# Reading a nanobody interface, one mutation at a time

The surface to picture is a patch on the Nesterenkonia protein Immunity protein 10 of a polymorphic toxin system. Its middle is greasy: the target's Phe26, Val28, Ala67, Val68 and Leu69, all on strands. At one edge lie the target's Gly13 and Asp14, and acidic Glu16 and Glu66 sit nearby.

Target sequence: MEALFSRHYVEWGDYEEVDDEVSRFFVVMGNFDCHGLQYRVEETQDEVAVAVITGTREGVNECTEEAVLGAIDVELENPVGVRDVVDLSQRL

The binder is a nanobody, a single antibody domain that usually grips through three loops, CDR1 to CDR3. Residues in both chains are numbered sequentially along the sequences shown.

Starting binder: QVQLQESGGGLVQPGGSLRLSCAASGTNFSKNVMGWYRQAPGKERELVASIFSNGNTYYAESVEGRFTISRDNVKNTLYLQMNSLKPEDTAMYYCRDENTESWGQGTQVTVSS

Predicted structure:
Amino acid sequence: MEALFSRHYVEWGDYEEVDDEVSRFFVVMGNFDCHGLQYRVEETQDEVAVAVITGTREGVNECTEEAVLGAIDVELENPVGVRDVVDLSQRL
Amino acid sequence: QVQLQESGGGLVQPGGSLRLSCAASGTNFSKNVMGWYRQAPGKERELVASIFSNGNTYYAESVEGRFTISRDNVKNTLYLQMNSLKPEDTAMYYCRDENTESWGQGTQVTVSS
Repeated sequence: MEALFSRHYVEWGDYEEVDDEVSRFFVVMGNFDCHGLQYRVEETQDEVAVAVITGTREGVNECTEEAVLGAIDVELENPVGVRDVVDLSQRL
Repeated sequence: QVQLQESGGGLVQPGGSLRLSCAASGTNFSKNVMGWYRQAPGKERELVASIFSNGNTYYAESVEGRFTISRDNVKNTLYLQMNSLKPEDTAMYYCRDENTESWGQGTQVTVSS
């Protein structure tokens, strides 16, 4: 996992099920040269709760203001199924 | 094979309007996150606006209030209405299907007095 600095949660906008083990979450973030993504996930019988974290890459002091839509693949223990997919950052 | 074809670019005076279109094929258009990006010479390609599968939208601060992204899921077409255009909006504009990571070829928008 890449080291990130000035880390904070960002709300994700949407997700897609890539397969039974992976769901991809979309977020608005800064440009990829300067910014990266990390995630936290908590799974219960009723929910898949995902928080997306963004931060600046090591060795970068100033970042241009360009935004991109980024994506991060989240590994799941079980298929999403009928569970609700919610933003974990609202509970942290 | 995903195909994205932009149209609607052109030369316009400051304060004018343009509407960009992006015709999509070979993709699950109504379920995908779609976006408009732009790239001016010597600058990085930047996100202008996104529309998510649930209909929520995002706009870059520099265009909020002036641009409107929309989609027609019957025609599989993405739109960008650009009002109150400024010289700094001059760029090549690209359609992107975020789920498939596919790009169109771009349409040029030039705003010049």

Structures and binding effects here are all computed predictions; nothing has been measured in a laboratory.

In the starting model, the binder's Val33 (CDR1), Phe52 (CDR2) and framework Leu47 cover much of the greasy patch. Ser53 (CDR2) hydrogen-bonds to the target's Asp14, and Asn99 (CDR3) to its Glu16. Each round applies two mutations to the baseline, the best design so far. If the pair is predicted to bind better, it becomes the new baseline.

## 1. Tyr58Leu with Glu98Tyr

Do Tyr58Leu in CDR2 and Glu98Tyr in CDR3, made together, damage binding to the target? They do: predicted binding suffers, and the baseline stays as it was. Yet both new side chains find partners. Leu58 keeps Tyr58's contact with the target's Val28 and adds Gly13, while Tyr98 keeps Glu98's contact with Leu69 and adds Phe26. The cost appears elsewhere, as Val33 loses Asp14 and Leu69, and Phe52 swaps Leu69 for Phe26. Perhaps the bulkier Tyr98 crowds its neighbors, but the pair can't be separated here.

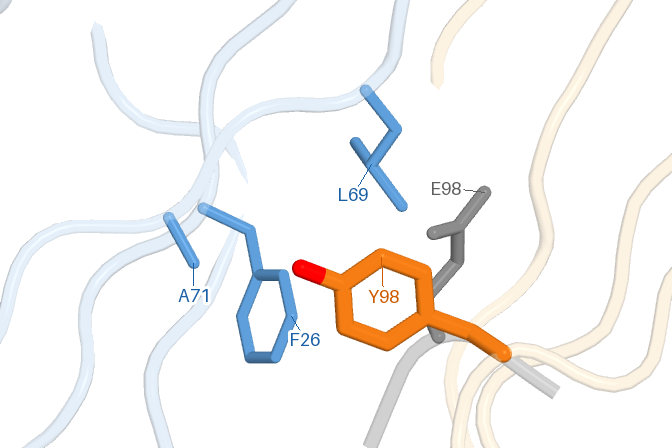
Glu98Tyr in close-up, with the old side chain gray, the new one orange, and the target's Phe26, Leu69 and Ala71 blue. Dashes in these pictures mark polar contacts in a single prediction; the text counts only contacts that most of the models share.

## 2. Phe52Leu with Asn99Leu

Does pairing Phe52Leu (CDR2) with Asn99Leu (CDR3) reduce the binder's affinity for the target? Yes, by a large margin in the prediction, so neither is kept. In the baseline, Phe52 lies against the target's Gly13, Asp14 and Leu69, while Asn99 hydrogen-bonds to Glu16 and also touches Phe26. With both replaced, the model no longer settles on a reliable placement, so there are no new contacts to compare. One likely factor is that leucine cannot form Asn99's side-chain hydrogen bond.

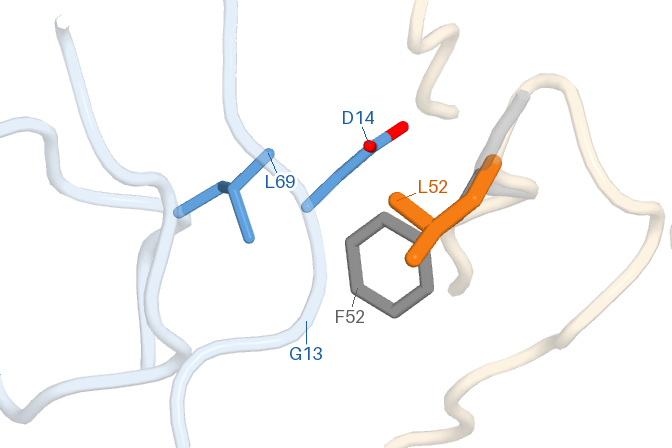
Phe52Leu laid onto the earlier design's pose, near the target's Gly13, Asp14 and Leu69.

## 3. Phe29Tyr with Glu101Arg

What do Phe29Tyr in CDR1 and Glu101Arg in CDR3 do to the interaction with the target? They are predicted to tighten it, and both carry forward into the new baseline. The contacts don't say why. Neither Phe29 nor Tyr29 holds a steady contact with the target, and Glu101 had none either. Arg101 even ends up near the target's Arg24, where two positive charges should repel. The gain belongs to the pair, and its source stays open.

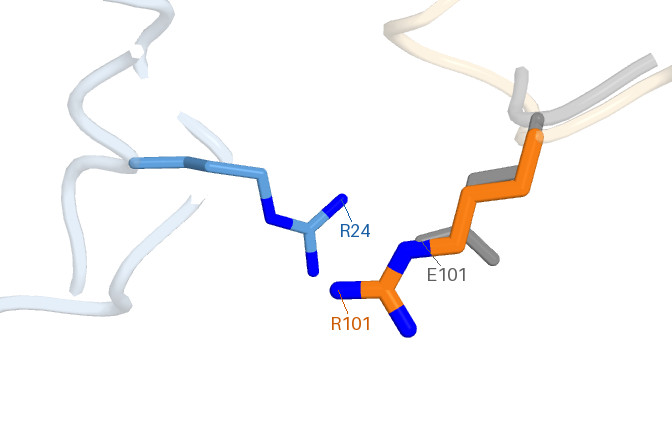
Glu101Arg beside the target's Arg24.

## 4. Val33Ile with Tyr58Leu

Tyr58Leu returns, this time beside Val33Ile in CDR1. What would you expect if both were applied to the baseline? Expect stronger binding, according to the prediction; both mutations are kept. Leu58 now touches the target's Gly13, Val27 and Val28, where Tyr58 met only Val28. Ile33 keeps Phe26 but gives up Asp14 and Leu69. Nearby, Asn54 gains a hydrogen bond to Asp14, as Ser53's backbone loses one to the same residue. A plausible reason is that leucine, greasy and compact, suits the valines. The same mutation sat in a losing pair earlier, so its partner matters.

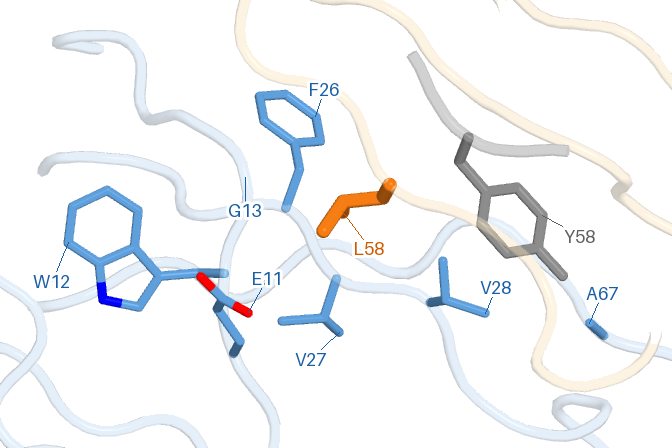
Tyr58Leu among target residues including Gly13, Val27 and Val28.

## 5. Ser50Trp with Asn54Lys

After Ser50Trp and Asn54Lys, both in CDR2, does the binder hold the target more or less avidly? Far less avidly, the model suggests, and the baseline is unchanged. Ser50 makes only slight contact with the target's Leu69, whereas Asn54 hydrogen-bonds to Asp14 and rests against it. The mutated pair has no dependable pose. Lysine's positive charge might have been expected to suit Asp14, so charge alone is a poor guide here; tryptophan's bulk at position 50 may be part of the trouble.

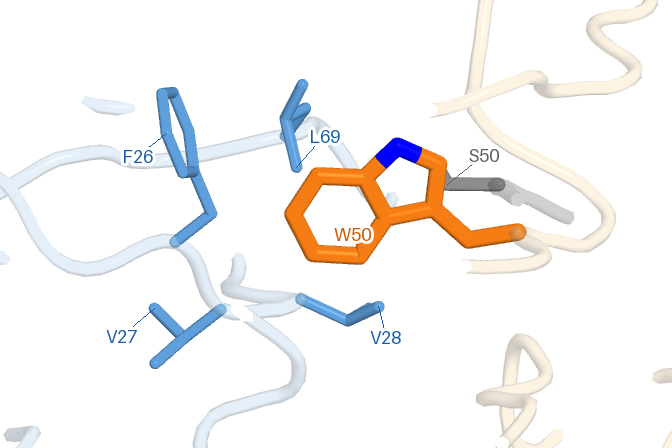
Ser50Trp near the target's Phe26, Val27, Val28 and Leu69.

## 6. Phe52Lys with Leu58Asn

Do Phe52Lys and Leu58Asn damage binding to the target? Severely, by prediction, and neither mutation is adopted. In the baseline these two CDR2 side chains do greasy work: Phe52 covers the target's Gly13, Asp14 and Phe26, and Leu58 covers Gly13, Val27 and Val28. After the change, the model cannot place the binder with confidence. The likely reason is polarity, since lysine and asparagine are poor company for phenylalanine and valine.

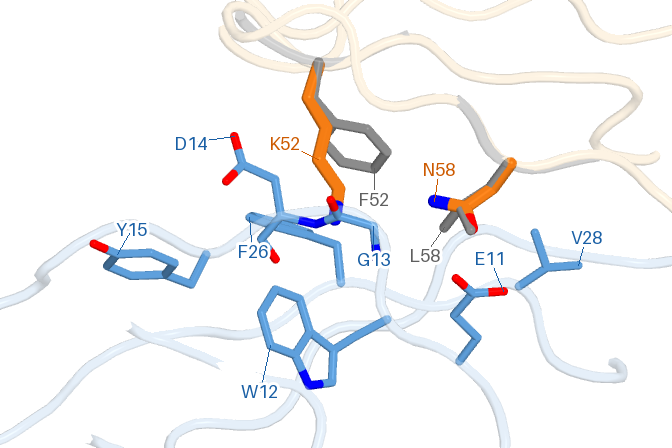
Phe52Lys and Leu58Asn laid onto the earlier design's pose, near target residues including Gly13, Asp14, Phe26 and Val28.

## 7. Asn54Leu with Leu58Phe

Does the combination of Asn54Leu and Leu58Phe, again in CDR2, reduce the binder's affinity for the target? Yes, sharply, according to the model, so the baseline stands. Asn54 had been hydrogen-bonded to the target's Asp14, and Leu58 nestled against Gly13, Val27 and Val28. No trustworthy arrangement replaces those contacts. Leucine has no polar group with which to replace Asn54's bond to Asp14, which probably hurts. Whether phenylalanine would be tolerated at 58 on its own remains unknown.

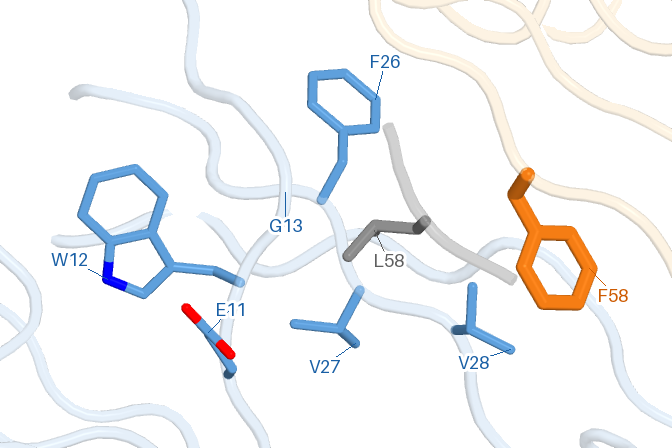
Leu58Phe near target residues including Gly13, Val27 and Val28.

## 8. Ser50Glu with Asn54Tyr

What do Ser50Glu and Asn54Tyr do to the interaction with the target? They loosen it greatly, in the prediction, and are set aside. Ser50 sits lightly by the target's Leu69, and Asn54 both touches and hydrogen-bonds to Asp14. Once both change, the modelled pose is no longer reliable. Glutamate would put a charge beside greasy Leu69, an unfavorable match that may contribute, though the larger Tyr54 could be equally to blame.

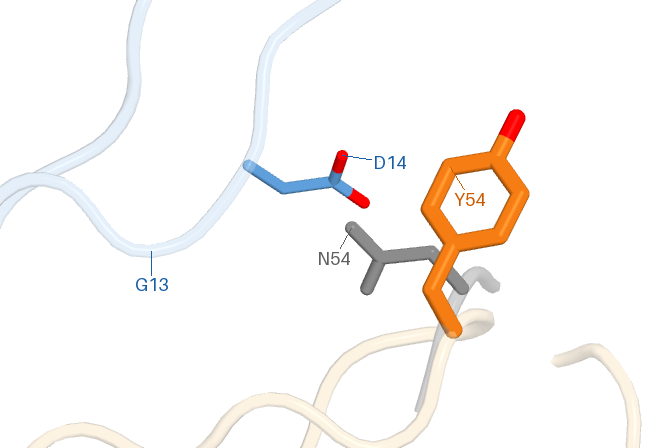
Asn54Tyr near the target's Gly13 and Asp14.

## 9. Ile33Arg with Asn54Glu

What would you expect if Ile33Arg in CDR1 and Asn54Glu in CDR2 were applied together? Expect much weaker binding, by the model's reckoning; the baseline is retained. Ile33 rests on the target's Phe26, and Asn54 hydrogen-bonds to Asp14. The double mutant yields no pose worth reading for contacts. Charge offers a likely reason: Glu54 would bring a negative group toward the already negative Asp14. Arg33, a charged residue in a greasy spot, may add to the harm.

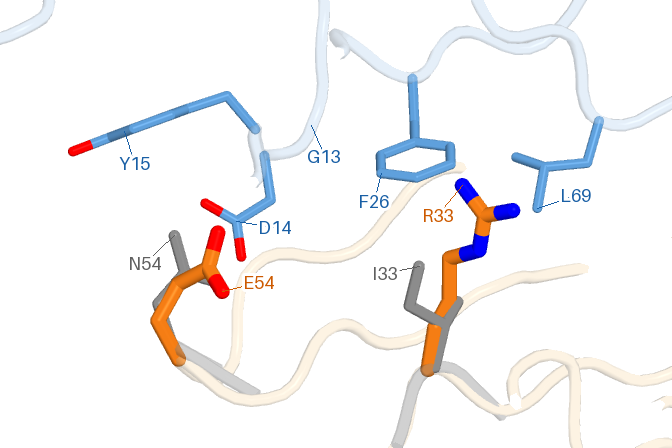
Ile33Arg and Asn54Glu laid onto the earlier design's pose, near target residues including Asp14, Phe26 and Leu69.

## 10. Ser50Val with Asn99Ala

After Ser50Val in CDR2 and Asn99Ala in CDR3, does the binder grip the target more or less avidly? More avidly, it is predicted, and both mutations join the baseline. Val50 now lies firmly against the target's Leu69, which Ser50 had only grazed. Leu58 also picks up a contact with Glu11. By this stage Asn99 no longer had a steady target contact, and Ala99 has none either. Val50's greasy side chain, modest in size, probably suits Leu69, although the two mutations weren't tested apart.

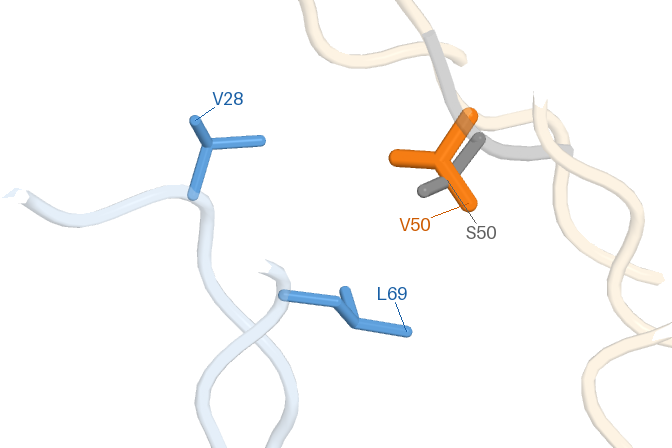
Ser50Val beside the target's Val28 and Leu69.

## 11. Phe52Gln with Asn54Thr

Do Phe52Gln and Asn54Thr, neighbors in CDR2, damage binding to the target? Yes, badly, in the prediction, and neither is carried forward. Phe52 spans the target's Gly13, Asp14, Phe26 and Leu69 in the current baseline. Asn54's side chain hydrogen-bonds to Gly13's backbone as well as to Asp14. The variant has no confidently modelled interface. Glutamine lacks the aromatic, greasy face that phenylalanine offers Phe26 and Leu69, which may explain part of the loss.

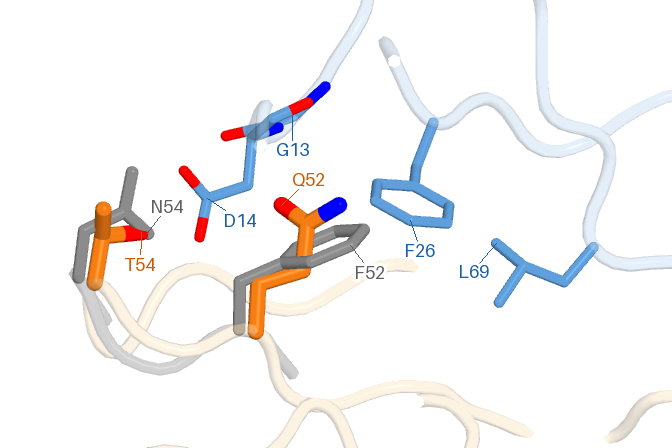
Phe52Gln and Asn54Thr near the target's Gly13, Asp14, Phe26 and Leu69.

## 12. Phe52Ile with Asn54Asp

Does swapping in Phe52Ile and Asn54Asp reduce the binder's affinity for the target? Yes, and heavily, the model predicts; the baseline remains in place. Isoleucine keeps position 52 greasy but not aromatic, and aspartate is close to asparagine in size but carries a negative charge. The contacts to the target's Gly13, Asp14, Phe26 and Leu69 give way to an uncertain pose. Repulsion between Asp54 and the target's Asp14 is a reasonable suspect, with Phe52Ile a possible accomplice.

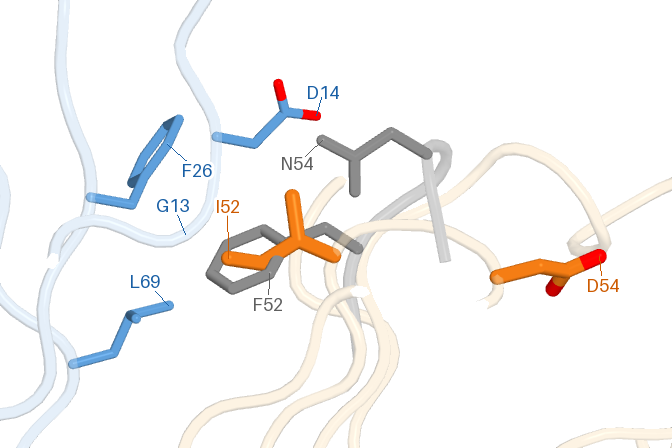
Phe52Ile and Asn54Asp laid onto the earlier design's pose, near the target's Gly13, Asp14, Phe26 and Leu69.

## 13. Phe52Trp with Asn56Ala

What do Phe52Trp and Asn56Ala, both in CDR2, do to the interaction with the target? They loosen it markedly, by prediction, and the baseline is untouched. Tryptophan is aromatic like phenylalanine, but larger. Asn56 uses its side chain to hydrogen-bond to the backbone of the target's Gly13, and alanine has nothing to do that with, a probable part of the cost. With no reliable pose for the variant, the share due to Trp52 can't be judged.

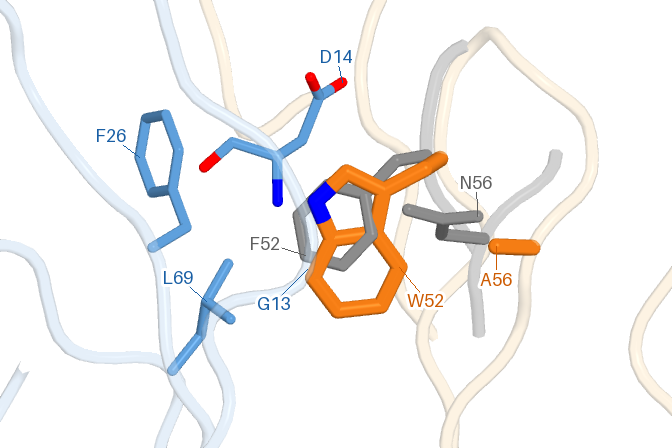
Phe52Trp and Asn56Ala near the target's Gly13, Asp14, Phe26 and Leu69.

## 14. Phe52His with Glu98Ser

What would you expect if Phe52His in CDR2 and Glu98Ser in CDR3 were tried against the target? Expect far weaker binding, if the model is right, with no change to the baseline. Phe52 covers Gly13, Asp14, Phe26 and Leu69 of the target, and Glu98 also leans on Leu69. Neither set of contacts survives in a dependable form. Histidine is aromatic but more polar than phenylalanine, which may fit this greasy patch less well.

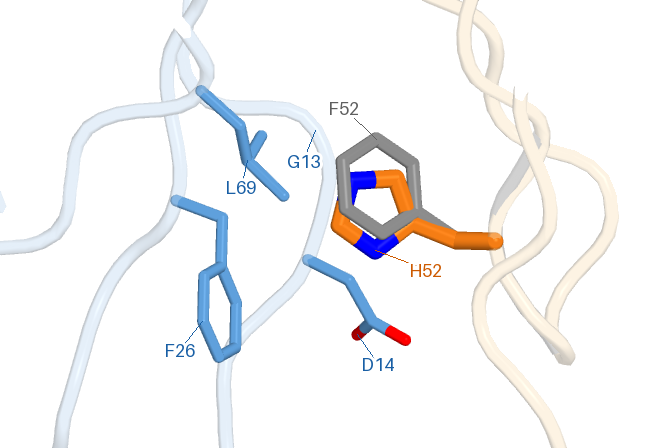
Phe52His laid onto the earlier design's pose, near the target's Gly13, Asp14, Phe26 and Leu69.

## 15. Ser30Arg with Ser53Pro

After Ser30Arg in CDR1 and Ser53Pro in CDR2, is the target bound more or less avidly? More avidly, on the model's evidence, and both are adopted into the baseline. Their own contacts hardly move: position 30 has no steady partner before or after, and position 53 only brushes the target's Asp14 either way. The visible gain is next door, where Asn54's backbone forms a hydrogen bond to Asp14. Proline's stiffness may help hold the loop, but that is a guess, and Arg30's part is unclear.

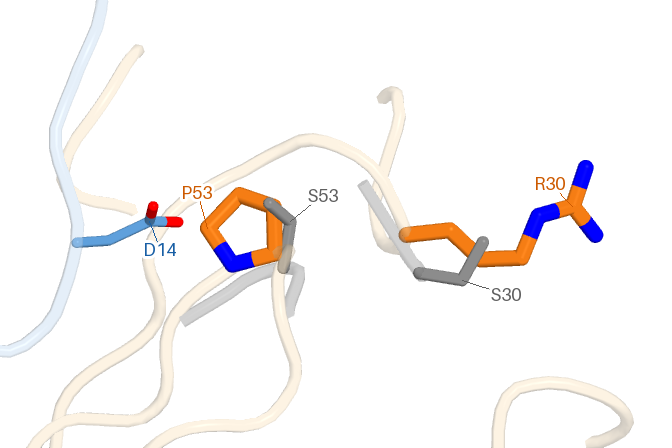
Ser30Arg and Ser53Pro, with the target's Asp14.

## 16. Ile33Ala with Leu58Arg

Do Ile33Ala in CDR1 and Leu58Arg in CDR2 damage binding to the target? They do, the model predicts, and the baseline holds its place. This is surprising at first, because Arg58 gains a salt bridge with the target's Glu11 and hydrogen bonds to the backbone of Glu11 and Trp12. It loses Val27, however, and Ala33 no longer reaches Phe26. The new polar contacts probably don't repay the lost greasy ones.

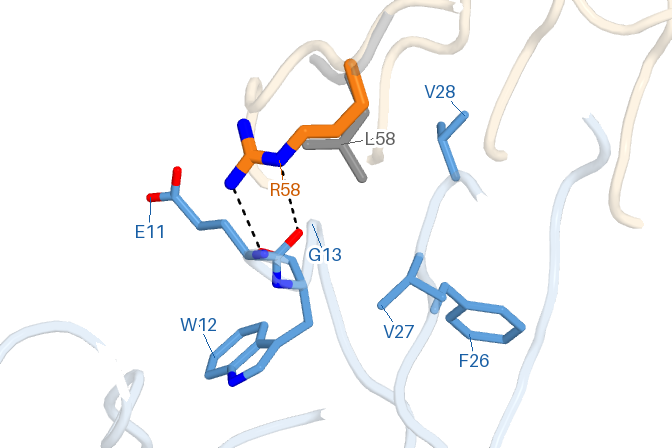
Leu58Arg near target residues including Glu11, Trp12, Val27 and Val28.

## 17. Val50Ser with Leu58Tyr

Does returning two CDR2 positions to their starting residues, through Val50Ser and Leu58Tyr, reduce the binder's affinity for the target? Yes, by a wide margin in the prediction, so Val50 and Leu58 stay. Val50 had been covering the target's Leu69, and Leu58 had been touching Glu11, Gly13, Val27 and Val28. The reverted pair gives no confident pose. Serine's small polar side chain likely offers Leu69 too little, though Tyr58 may share the blame.

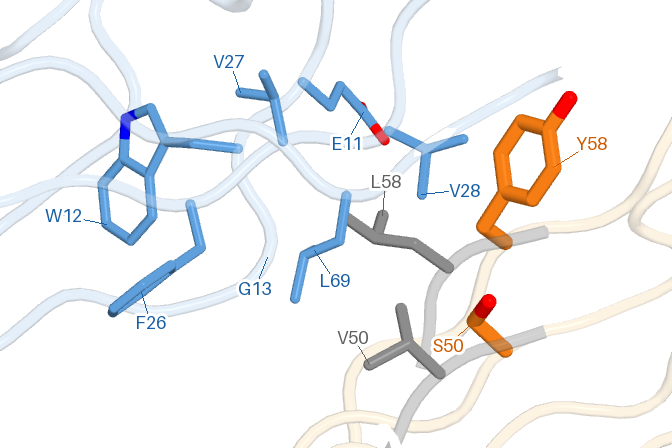
Val50Ser and Leu58Tyr near target residues including Gly13, Val27, Val28 and Leu69.

## 18. Pro53Glu with Asn56Thr

What do Pro53Glu and Asn56Thr do to the interaction with the target? They loosen it, by prediction, and the baseline is kept. The contact picture gives little away: Thr56 still touches the target's Gly13 and hydrogen-bonds to its backbone, just as Asn56 did, and Glu53 grazes Asp14 much as Pro53 did. What does change is charge, since Glu53 places a second negative group near Asp14. That may explain the loss, though the contacts alone don't settle it.

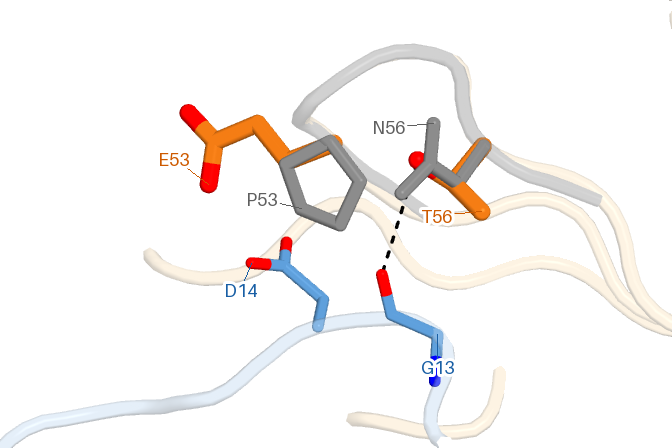
Pro53Glu and Asn56Thr near the target's Gly13 and Asp14.

## 19. Ile33Val with Asn54Asp

What would you expect if Ile33Val in CDR1 and Asn54Asp in CDR2 were applied to the baseline? Expect much weaker binding, the model indicates; neither is accepted. Asp54 loses Asn54's hydrogen bonds to the target's Gly13 and Asp14 and now sits close to Asp14 with a matching negative charge, so repulsion is the likeliest reason. Val33, one carbon shorter than isoleucine, has no steady contact with Phe26, and Asn56 no longer rests against Gly13.

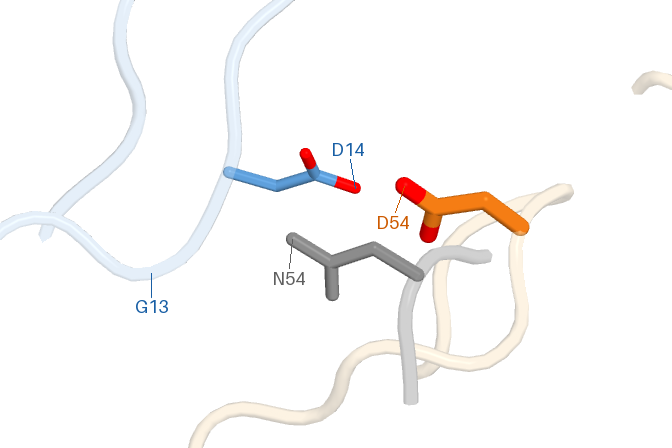
Asn54Asp near the target's Gly13 and Asp14.

## The best design and what this target wants

The best design is the baseline left after the last round, predicted to bind far better than the start. It carries Phe29Tyr, Ser30Arg, Val33Ile, Ser50Val, Ser53Pro, Tyr58Leu, Asn99Ala and Glu101Arg.

Best binder: QVQLQESGGGLVQPGGSLRLSCAASGTNYRKNIMGWYRQAPGKERELVAVIFPNGNTLYAESVEGRFTISRDNVKNTLYLQMNSLKPEDTAMYYCRDEATRSWGQGTQVTVSS

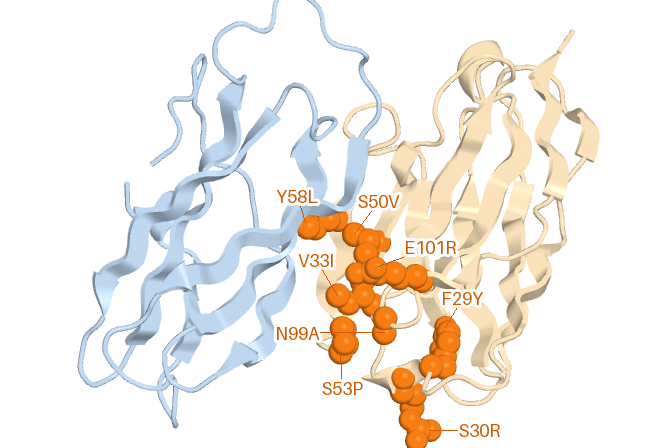
The whole final complex, with the target pale blue, the binder pale orange, and the side chains that differ from the start as orange spheres.

The predictions favor a binder that meets this target chiefly through CDR2. Position 52 wants phenylalanine, which covers the target's Gly13, Asp14 and Phe26: leucine, isoleucine, lysine, glutamine, histidine and tryptophan all appeared in pairs that fared far worse. Position 54 wants asparagine, bonded to Gly13 and Asp14. Every replacement there came in a badly losing pair, including positively charged lysine, so matching Asp14's charge is not enough. Because each of these mutations had a partner, the evidence is consistent rather than conclusive.

Around that core, the predictions favor greasy side chains of moderate size: valine at 50 against Leu69, leucine at 58 against Val27 and Val28, and isoleucine at 33 against Phe26. Asparagine at 56 is best left alone, and proline at 53 looks preferable to glutamate. Avoid adding negative charge near the target's Asp14, and don't assume that extra polar contacts at 58 will pay for lost greasy ones.

Some questions stay open. Framework Leu47 lies across Val28, Ala67, Val68 and Leu69 but was never varied. Nor were Glu44 and Glu46, which sit against the target's like-charged Glu66. The changes at 29, 30, 99 and 101 came with predicted gains but make no steady, favorable contact that would explain them, so they are weaker lessons than the CDR2 core.